A nanobody against a NIPSNAP domain-containing protein

A tyrosine projects from a helix of the target, a NIPSNAP domain-containing protein, and the starting nanobody gathers its CDR2 around that ring. The structures here are computed, not measured, so every effect on binding is a prediction.

Target sequence: MFYRRKHYIIKSSFIETFNDHFNNTNLPNQLKHGSRLVGRWMRDQKDGTTEVFAIWEYDHYEDYIAIETQIKNDRAHVARIKDWYELHGGRDHVLSEYILEVKNEALEDTVSK

Starting nanobody: EVQLVESGGRLVRTGGSLRLSCAASGFTSSLFWMGWFRQAPGKEREVVAAILIDSGLTTHASFVKGRFTISRDNAKNTVYLQMNSLKPEDTAVYYCAAAPAIGSRDPDGQRYWGQGTQVTVSS

A model of the two together, with the target as the first chain:
């Protein structure tokens, strides 16, 4: 098993738009290409920002690399992402005003097998 | 500015060896993974090997069957691909790729590519 955490700090006024983008665009595409979602959660930080994170699982590390490569080569998906950014003021605007931090981190399983 | 610079591609005979290098610069924070891809004329770009920067965990495509080994130096800004027992079918442009861990605000991920280095294996 290979696990990764995707972690975000989002301006709270944008959280509904951000979560709709995930549910309508990113999640279906990830599942189509073979990623498995363990879960995705958010937490209001009470400072005008919201923490969001997801845990993804893969049979092996090579599956993650292969799936991510397939997603990047999916032209229809890449175009939907580009259109979404344009709808919300452009990539630079969204990445400067609303999506304040993004992390992708490999996780180690601590449960005895 | 983020840059990945490959070097070491050249013409070699079947059975020969090469070592490719990729130096990463312009990254303000850590990378999640680095890797090698290749593209032969008329074919899609395919993964050859990848390494997680934090843990050093590696993966290699099955078609290299222990002939190729990805590694990194202790400075963590350079990865290598040791290519042994080269075959004509290994002829391709080899690309370095990297994905950031922190500092990328793109929720959809971002991947950086080098310019590529040509490897040609003569029969």
């Amino acid at each position: 098993m290979f696990y990764r955490r995707k972690h975000y700090i989002i301006k709270s006024s944008f959280i509904e738009t951000f979560n709709d983008h995930f549910n309508n665009t990113n999640l279906p595409n990830q599942l189509k290409h073979g990623s498995r979602l363990v879960g995705r959660w958010m937490r209001d930080q009470k400072d005008g920002t919201t923490e969001v994170f997801a845990i993804w699982e893969y049979d092996h590390y090579e599956d993650y690399i292969a799936i991510e490569t397939q997603i990047k080569n999916d032209r229809a998906h890449v175009a939907r992402i580009k259109d979404w950014y344009e709808l919300h003021g452009g990539r630079d605007h969204v990445l400067s005003e609303y999506i304040l931090e993004v992390k992708n981190e490999a996780l180690e399983d601590t449960v005895s097998k | 500015e983020v840059q990945l610079v490959e070097s070491g591609g050249r013409l070699v005979r079947t059975g020969g060896s090469l070592r490719l290098s990729c130096a990463a610069s312009g990254f303000t924070s850590s990378l999640f993974w680095m890797g090698w891809f290749r593209q032969a004329p008329g074919k899609e770009r395919e993964v050859v090997a990848a390494i997680l920067i934090d843990s050093g965990l590696t993966t290699h495509a099955s078609f290299v069957k222990g002939r190729f080994t990805i590694s990194r130096d202790n400075a963590k800004n350079t990865v290598y691909l040791q290519m042994n027992s080269l075959k004509p079918e290994d002829t391709a442009v080899y690309y370095c790729a990297a994905a950031p861990a922190i500092g990328s605000r793109d929720p959809d991920g971002q991947r950086y590519w080098g310019q590529g280095t040509q490897v040609t294996v003569s029969s």

Numbering runs sequentially along each chain and follows no antibody scheme. The tyrosine is target Y61, met by binder L52, L57 and T59. Nearby, binder W33, V47 and A50 cover target I65, while binder F32 lies between target Y64 and a strand carrying N104. CDR3 pairs its backbone with that strand and reaches on to target K6, K72 and R91.

1. Predicted affinity after A99E+D108Y improves, and both swaps are carried forward. Binder A99 has no stable partner, whereas E99 hydrogen-bonds to target Y64. Binder Y108 keeps the aspartate's hydrogen bond to target H21 and its contact with I81, but trades the bond to N26 for packing against H21 and N26. Either swap could account for the gain.

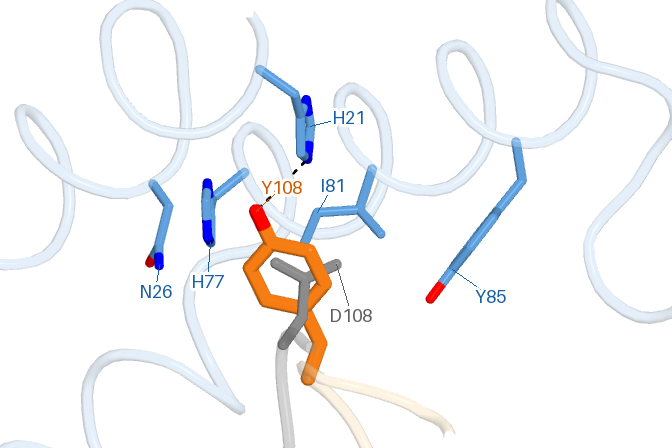
D108Y near target H21, N26 and I81, with the old side chain gray, the new one orange and target residues blue. In every panel, a dashed line is a polar contact in that particular model; the text counts only contacts that most of the models share.

2. With F32Y in place, predicted binding is weaker than for the best design so far, so F32 stays. The phenylalanine rests against target Y64, N104, E105 and A106. The variant cannot be placed reliably on the target, so it is only an inference that this niche disfavors an added hydroxyl.

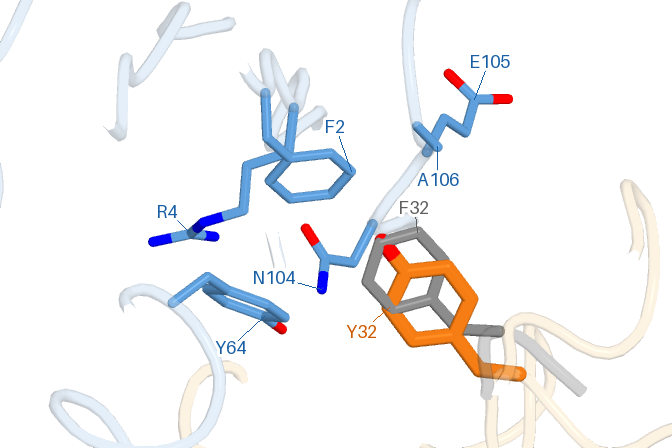
F32Y with target Y64, N104, E105 and A106.

3. The prediction for A50F+T58Y is a large loss of binding, and both swaps are dropped. Binder A50 sits against target Y61 and I65, while binder T58 only grazes Y61. No trustworthy arrangement emerges for the variant. A phenyl ring may not fit where a methyl group meets the helix, but its effect cannot be separated from the tyrosine's.

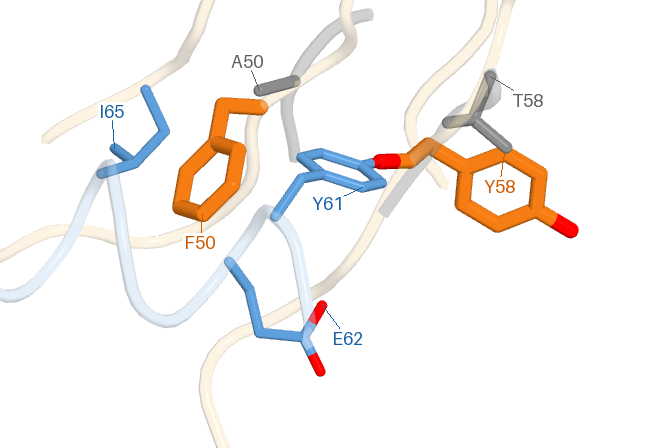
A50F+T58Y with target Y61, E62 and I65.

4. In this binder, R105L+R111W boosts predicted binding, and the pair is kept. Binder L105 gives up the arginine's hydrogen bonds to the target backbone at L95 and L100 but still touches L95. Binder W111 replaces a hydrogen bond to target T69 with packing across E68, T69 and K72. The broad indole may suit that helical surface, and shedding positive charge may help near target K72 and R91.

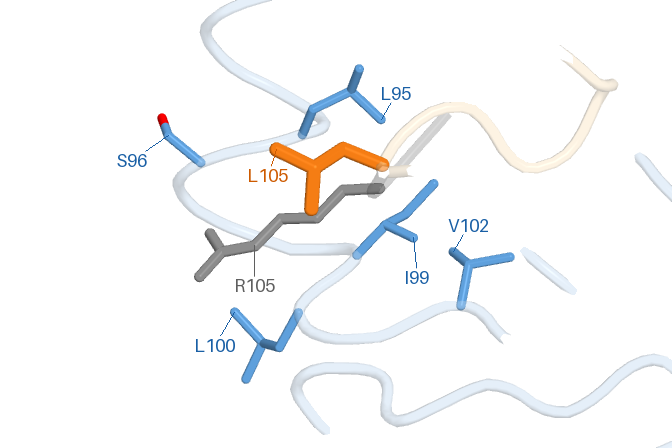
R105L with target L95, I99, L100 and V102.

5. In the F32Y variant of this updated design, the modelled interaction is weakened, and F32 again stays. This time the ring can be placed: it still meets target Y64, N104 and E105 but loses A106. Elsewhere, binder Y108 loses its hydrogen bond to target H21, and binder Q110 gains one to target R91. The hydroxyl plausibly keeps the ring from seating fully.

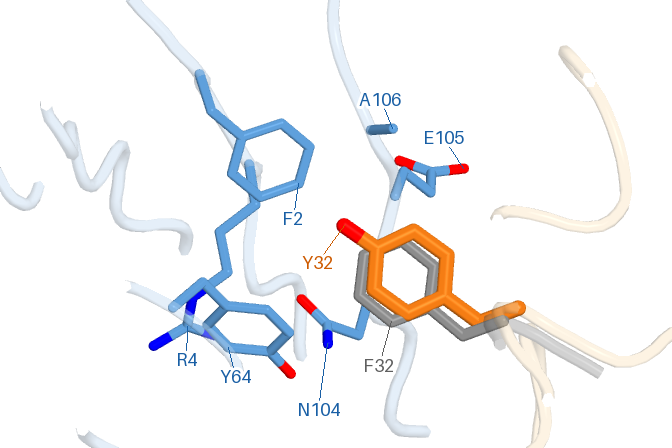
F32Y beside target F2, Y64, N104, E105 and A106.

6. In terms of predicted binding, L105H+Y108D is neither a gain nor a loss, and the best design so far stands. Binder H105 touches target L95 as the leucine does. Binder D108 keeps target I81 and hydrogen-bonds to N26, while letting go of H21, K72 and Y85. Unless the swaps offset each other, the tyrosine's wider contacts are worth little.

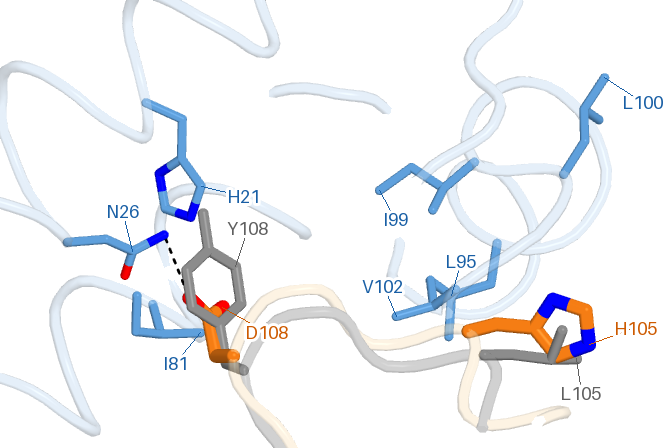
L105H+Y108D with target H21, N26, I81 and L95.

7. Computed affinity after A101S+I102V+P107D+Y108D improves, and all four swaps go forward. Binder S101 preserves the backbone pairing with target N104, and binder V102 only brushes target K103, on which the isoleucine rests. Binder D107 meets target N26 in place of the proline's K6, Y8 and I99, while binder D108 retains just I81. The salt bridge from binder D106 to target R91 also goes. These thinner contacts do not explain the gain, though removing proline may let the loop settle differently.

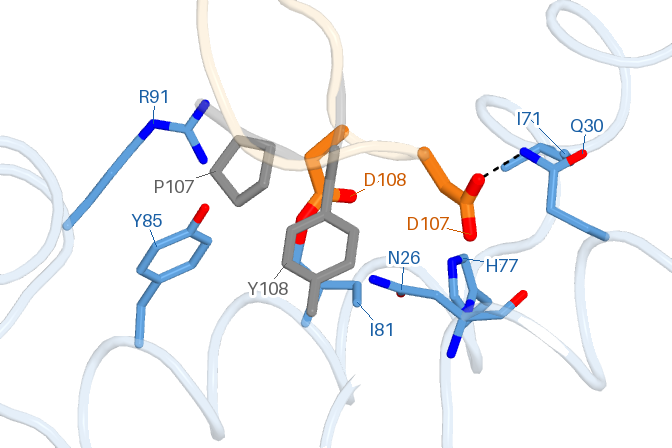
P107D+Y108D with target N26, Q30, H77 and I81, the old binder laid onto the new pose.

8. With D107P+W111R in place, binding is expected to be weaker than for the best design so far, so neither reversion is kept. Binder P107 now lies against target K72 and I81. Binder R111 regains its hydrogen bond to target T69 but lacks the indole's packing on E68 and T69. Binder D106 recovers its salt bridge to target R91, while binder E99 loses a hydrogen bond to target N104. The cost could come from either position.

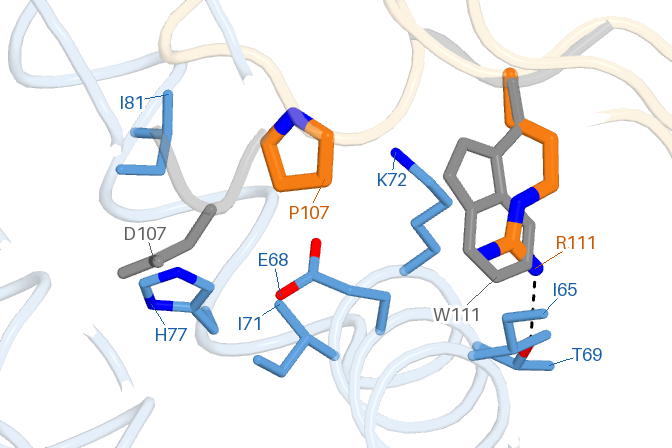
D107P+W111R with target E68, T69, K72 and I81, the old binder superimposed on the new pose.

9. The prediction for L31P is a gain in binding, and the proline is adopted. Neither residue makes a lasting contact with the target, and the only other change is that binder A50 loses touch with target Y61, so the contacts offer no explanation. Proline might steady CDR1 next to binder F32.

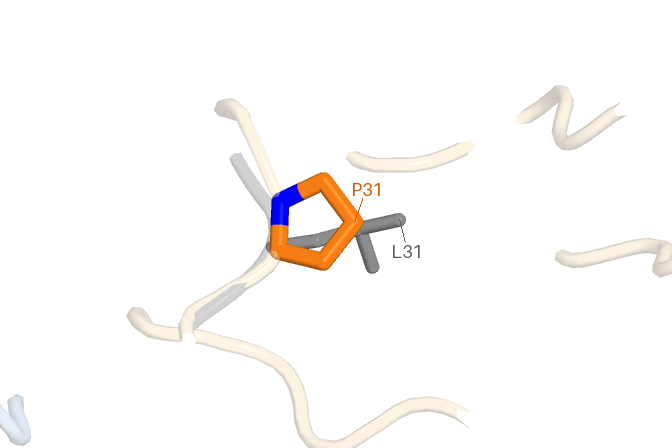
L31P, with no target residue close enough to be drawn.

10. In this binder, W33M+D106K reduces predicted binding and is set aside. Binder M33 still covers target I65. The larger change is at binder D106, which in the best design so far forms a salt bridge with target K6 and hydrogen-bonds to Y8 and N26. Lysine forfeits all of this and merely skims target R91 and L95. Charge reversal beside K6 is the likely cause, although the smaller side chain at binder position 33 may contribute.

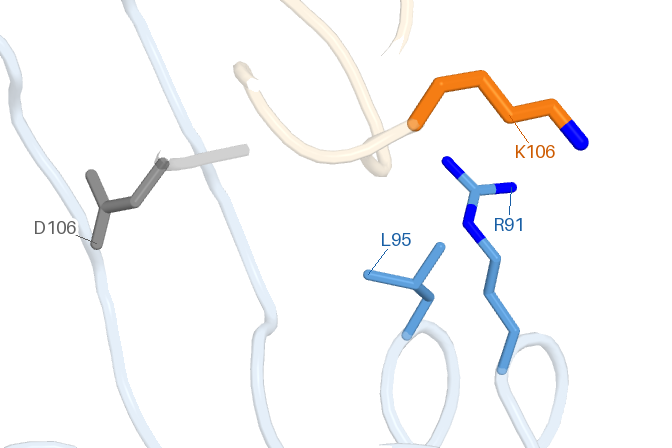
D106K with target R91 and L95, the old binder laid onto the new pose.

11. In the S101Y variant, the modelled interaction is greatly weakened, so S101 stays. The tyrosine leans on target E105, but the backbone-to-backbone hydrogen bond with target N104 disappears. Alanine and serine both support that bond, which suggests that a small side chain is needed here for the main chains to approach each other.

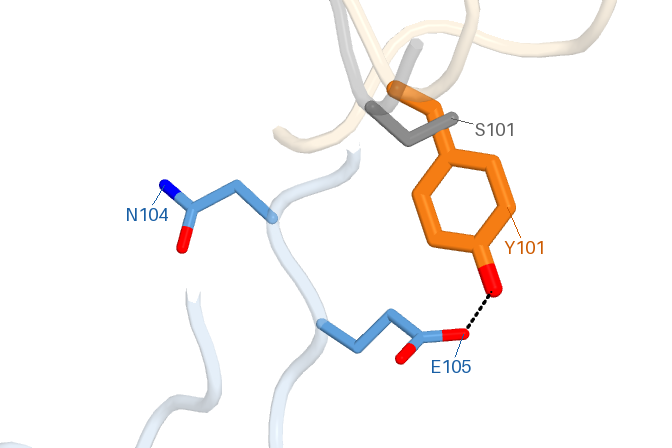
S101Y with target N104 and E105.

12. In terms of predicted binding, D107N is level with the best design so far, and D107 is retained. In the current model the aspartate hydrogen-bonds to target Q30 and H77 and touches I71, but sits near the like charge of E68. Asparagine avoids that repulsion and bonds to target N26 and Q30, still touching H77. One polar network seems to substitute for the other, so the charge itself appears dispensable.

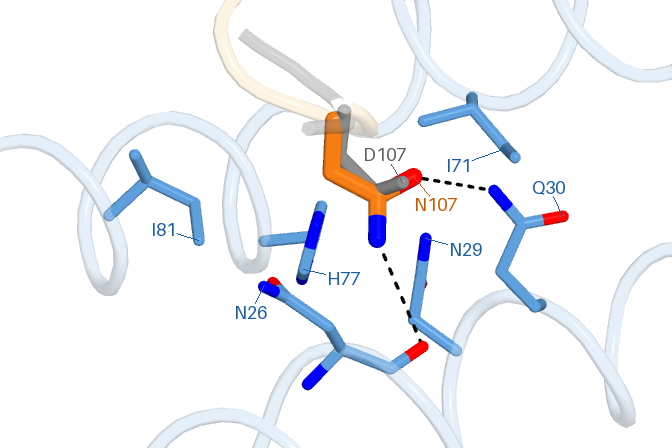
D107N with target N26, Q30, I71 and H77.

13. Predicted affinity after W111F is reduced, and the tryptophan stays. Phenylalanine still lies on target E68 and K72 but no longer reaches T69. Because this swap stands alone, it gives direct support to binder W111: the larger ring system probably spans this stretch of helix better than a phenyl ring can.

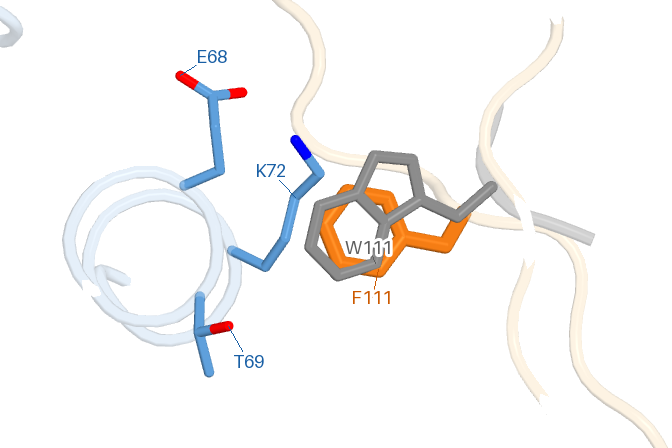
W111F with target E68, T69 and K72.

14. With E99D+D108E in place, computed binding is weaker than for the best design so far, and both swaps are discarded. Binder E99 hydrogen-bonds to target Y64 and N104, whereas the shorter D99 makes neither bond and leaves its charge near target E68. Binder E108 keeps target I81 and adds Y85. Lost reach at binder position 99 is the more natural explanation, though the pair does not isolate it.

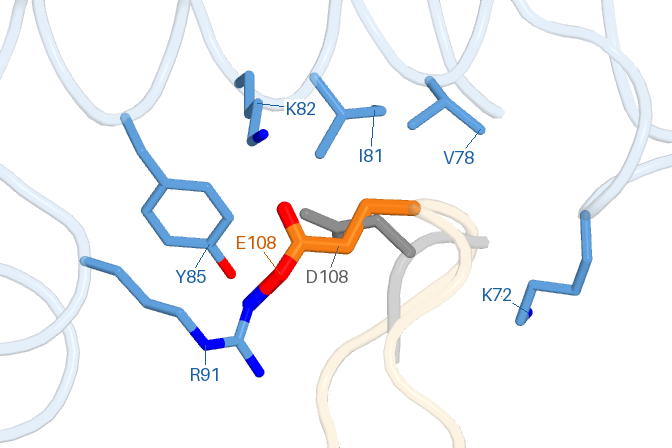
D108E with target K72, I81, Y85 and R91.

15. The prediction for L52G is a gain in binding, and the glycine goes forward. The backbone hydrogen bond to target Y61 survives, but the leucine's packing on F2 and Y61 is gone, and binder E99 now sits near the like charge of target E68. Nothing in these contacts accounts for the improvement. Glycine may relieve crowding or backbone strain in CDR2.

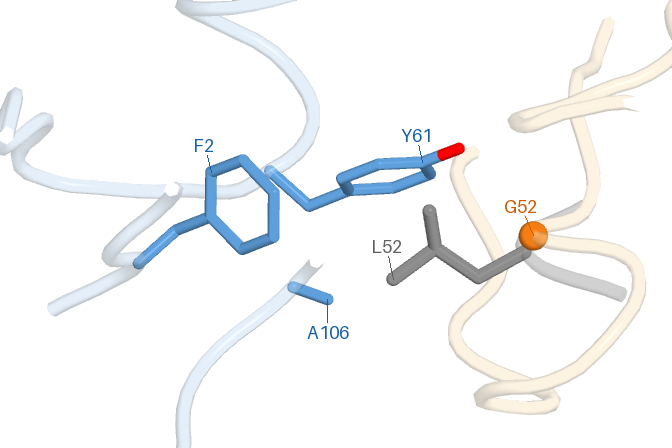
L52G with target F2, Y61 and A106.

16. In this binder, G109D+Q110D boosts predicted binding, and both swaps are kept. Binder Q110 has no consistent partner, whereas D110 forms a salt bridge with target K72. Binder D109 loses the glycine's backbone hydrogen bond to that lysine and hardly meets it, and binder D108 comes off target I81. The new charge pair plausibly outweighs these losses, but neither aspartate is tested alone.

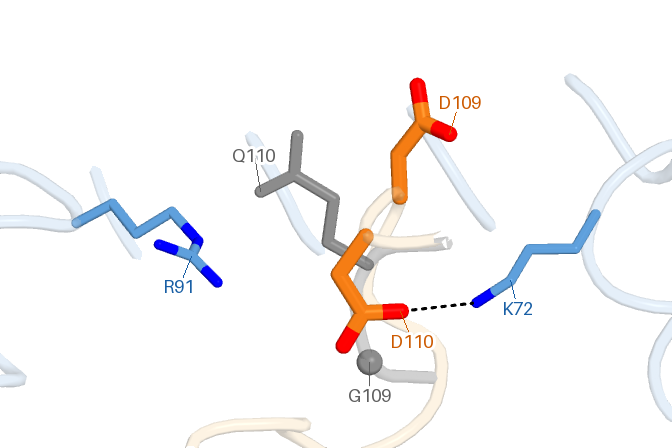
G109D+Q110D with target K72 and R91.

17. In the T58L+G103M variant, the modelled interaction is weakened, and neither swap is taken up. Binder position 58 stays at the fringe of target Y61. Binder M103 keeps the backbone pairing with target V102 and adds packing there, but binder D106 loses its hydrogen bond to target Y8. The added bulk may displace the neighboring stretch of loop, although a cost from binder L58 cannot be excluded.

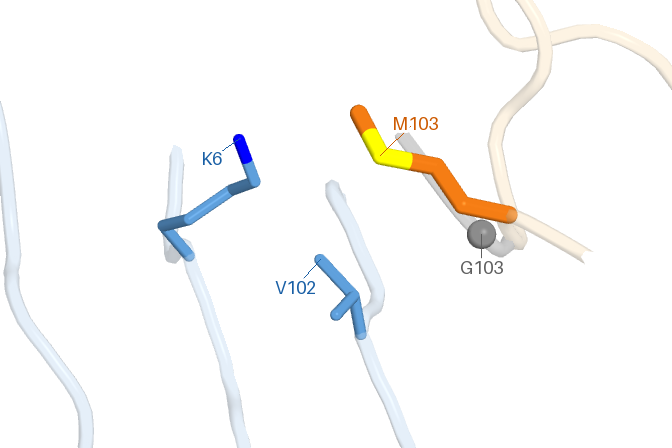
G103M with target K6 and V102.

18. In terms of predicted binding, I51V+L57P is a large step backward from the best design so far, and it is dropped. Binder position 51 makes only glancing contact with target Y61 either way. Binder L57 rests on target F2 and Y61, while proline retains only Y61. Proline may also distort the CDR2 backbone, and the valine could alter packing within the nanobody.

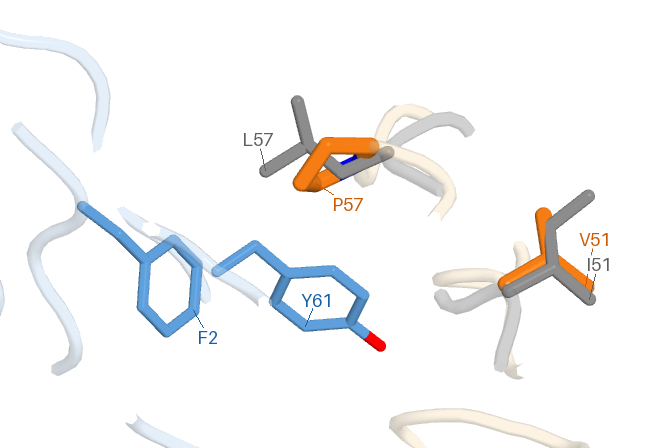
I51V+L57P with target F2 and Y61.

The best design overall comes from trial 16 and is predicted to bind far better than the start, with a confidently modelled interface. It carries L31P+L52G+A99E+A101S+I102V+R105L+P107D+G109D+Q110D+R111W, and position 108 is back to its original aspartate.

Final nanobody: EVQLVESGGRLVRTGGSLRLSCAASGFTSSPFWMGWFRQAPGKEREVVAAIGIDSGLTTHASFVKGRFTISRDNAKNTVYLQMNSLKPEDTAVYYCAAEPSVGSLDDDDDWYWGQGTQVTVSS

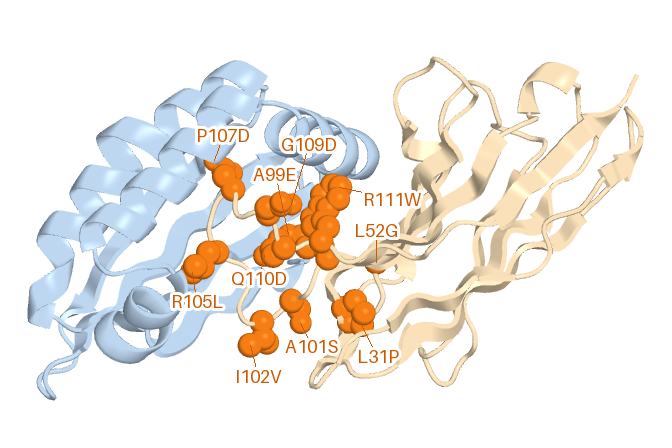
The whole final complex, with the target pale blue, the binder pale orange and side chains that differ from the start as orange spheres.

The predictions favor a binder that covers the target's exposed rings and helical surface with hydrophobic side chains. That means phenylalanine at binder position 32 against target Y64 and A106, W33 and a small residue at 50 over target I65, and leucine at 57 on target F2 and Y61. Tryptophan is preferred at binder position 111, across target E68, T69 and K72. Proline at binder position 31 and glycine at 52 each help, for reasons the contacts leave open.

In CDR3, the models favor small residues at 101 and 103, whose backbones pair with target N104 and V102, and a glutamate at 99 long enough to reach target Y64. Binder L105 occupies a hydrophobic patch around target L95 and I99. The following stretch is best acidic, with binder D106, D108 and D110 facing target K6, R91 and K72 respectively, while binder position 107 accepts aspartate or asparagine.

The clearest binder swaps to avoid are F32Y, W111F and especially S101Y, each predicted to weaken binding on its own. Bulk at 50 or 103, proline at 57, a shorter acid at 99 and a positive charge at 106 also look unfavorable, though each is seen only alongside another swap.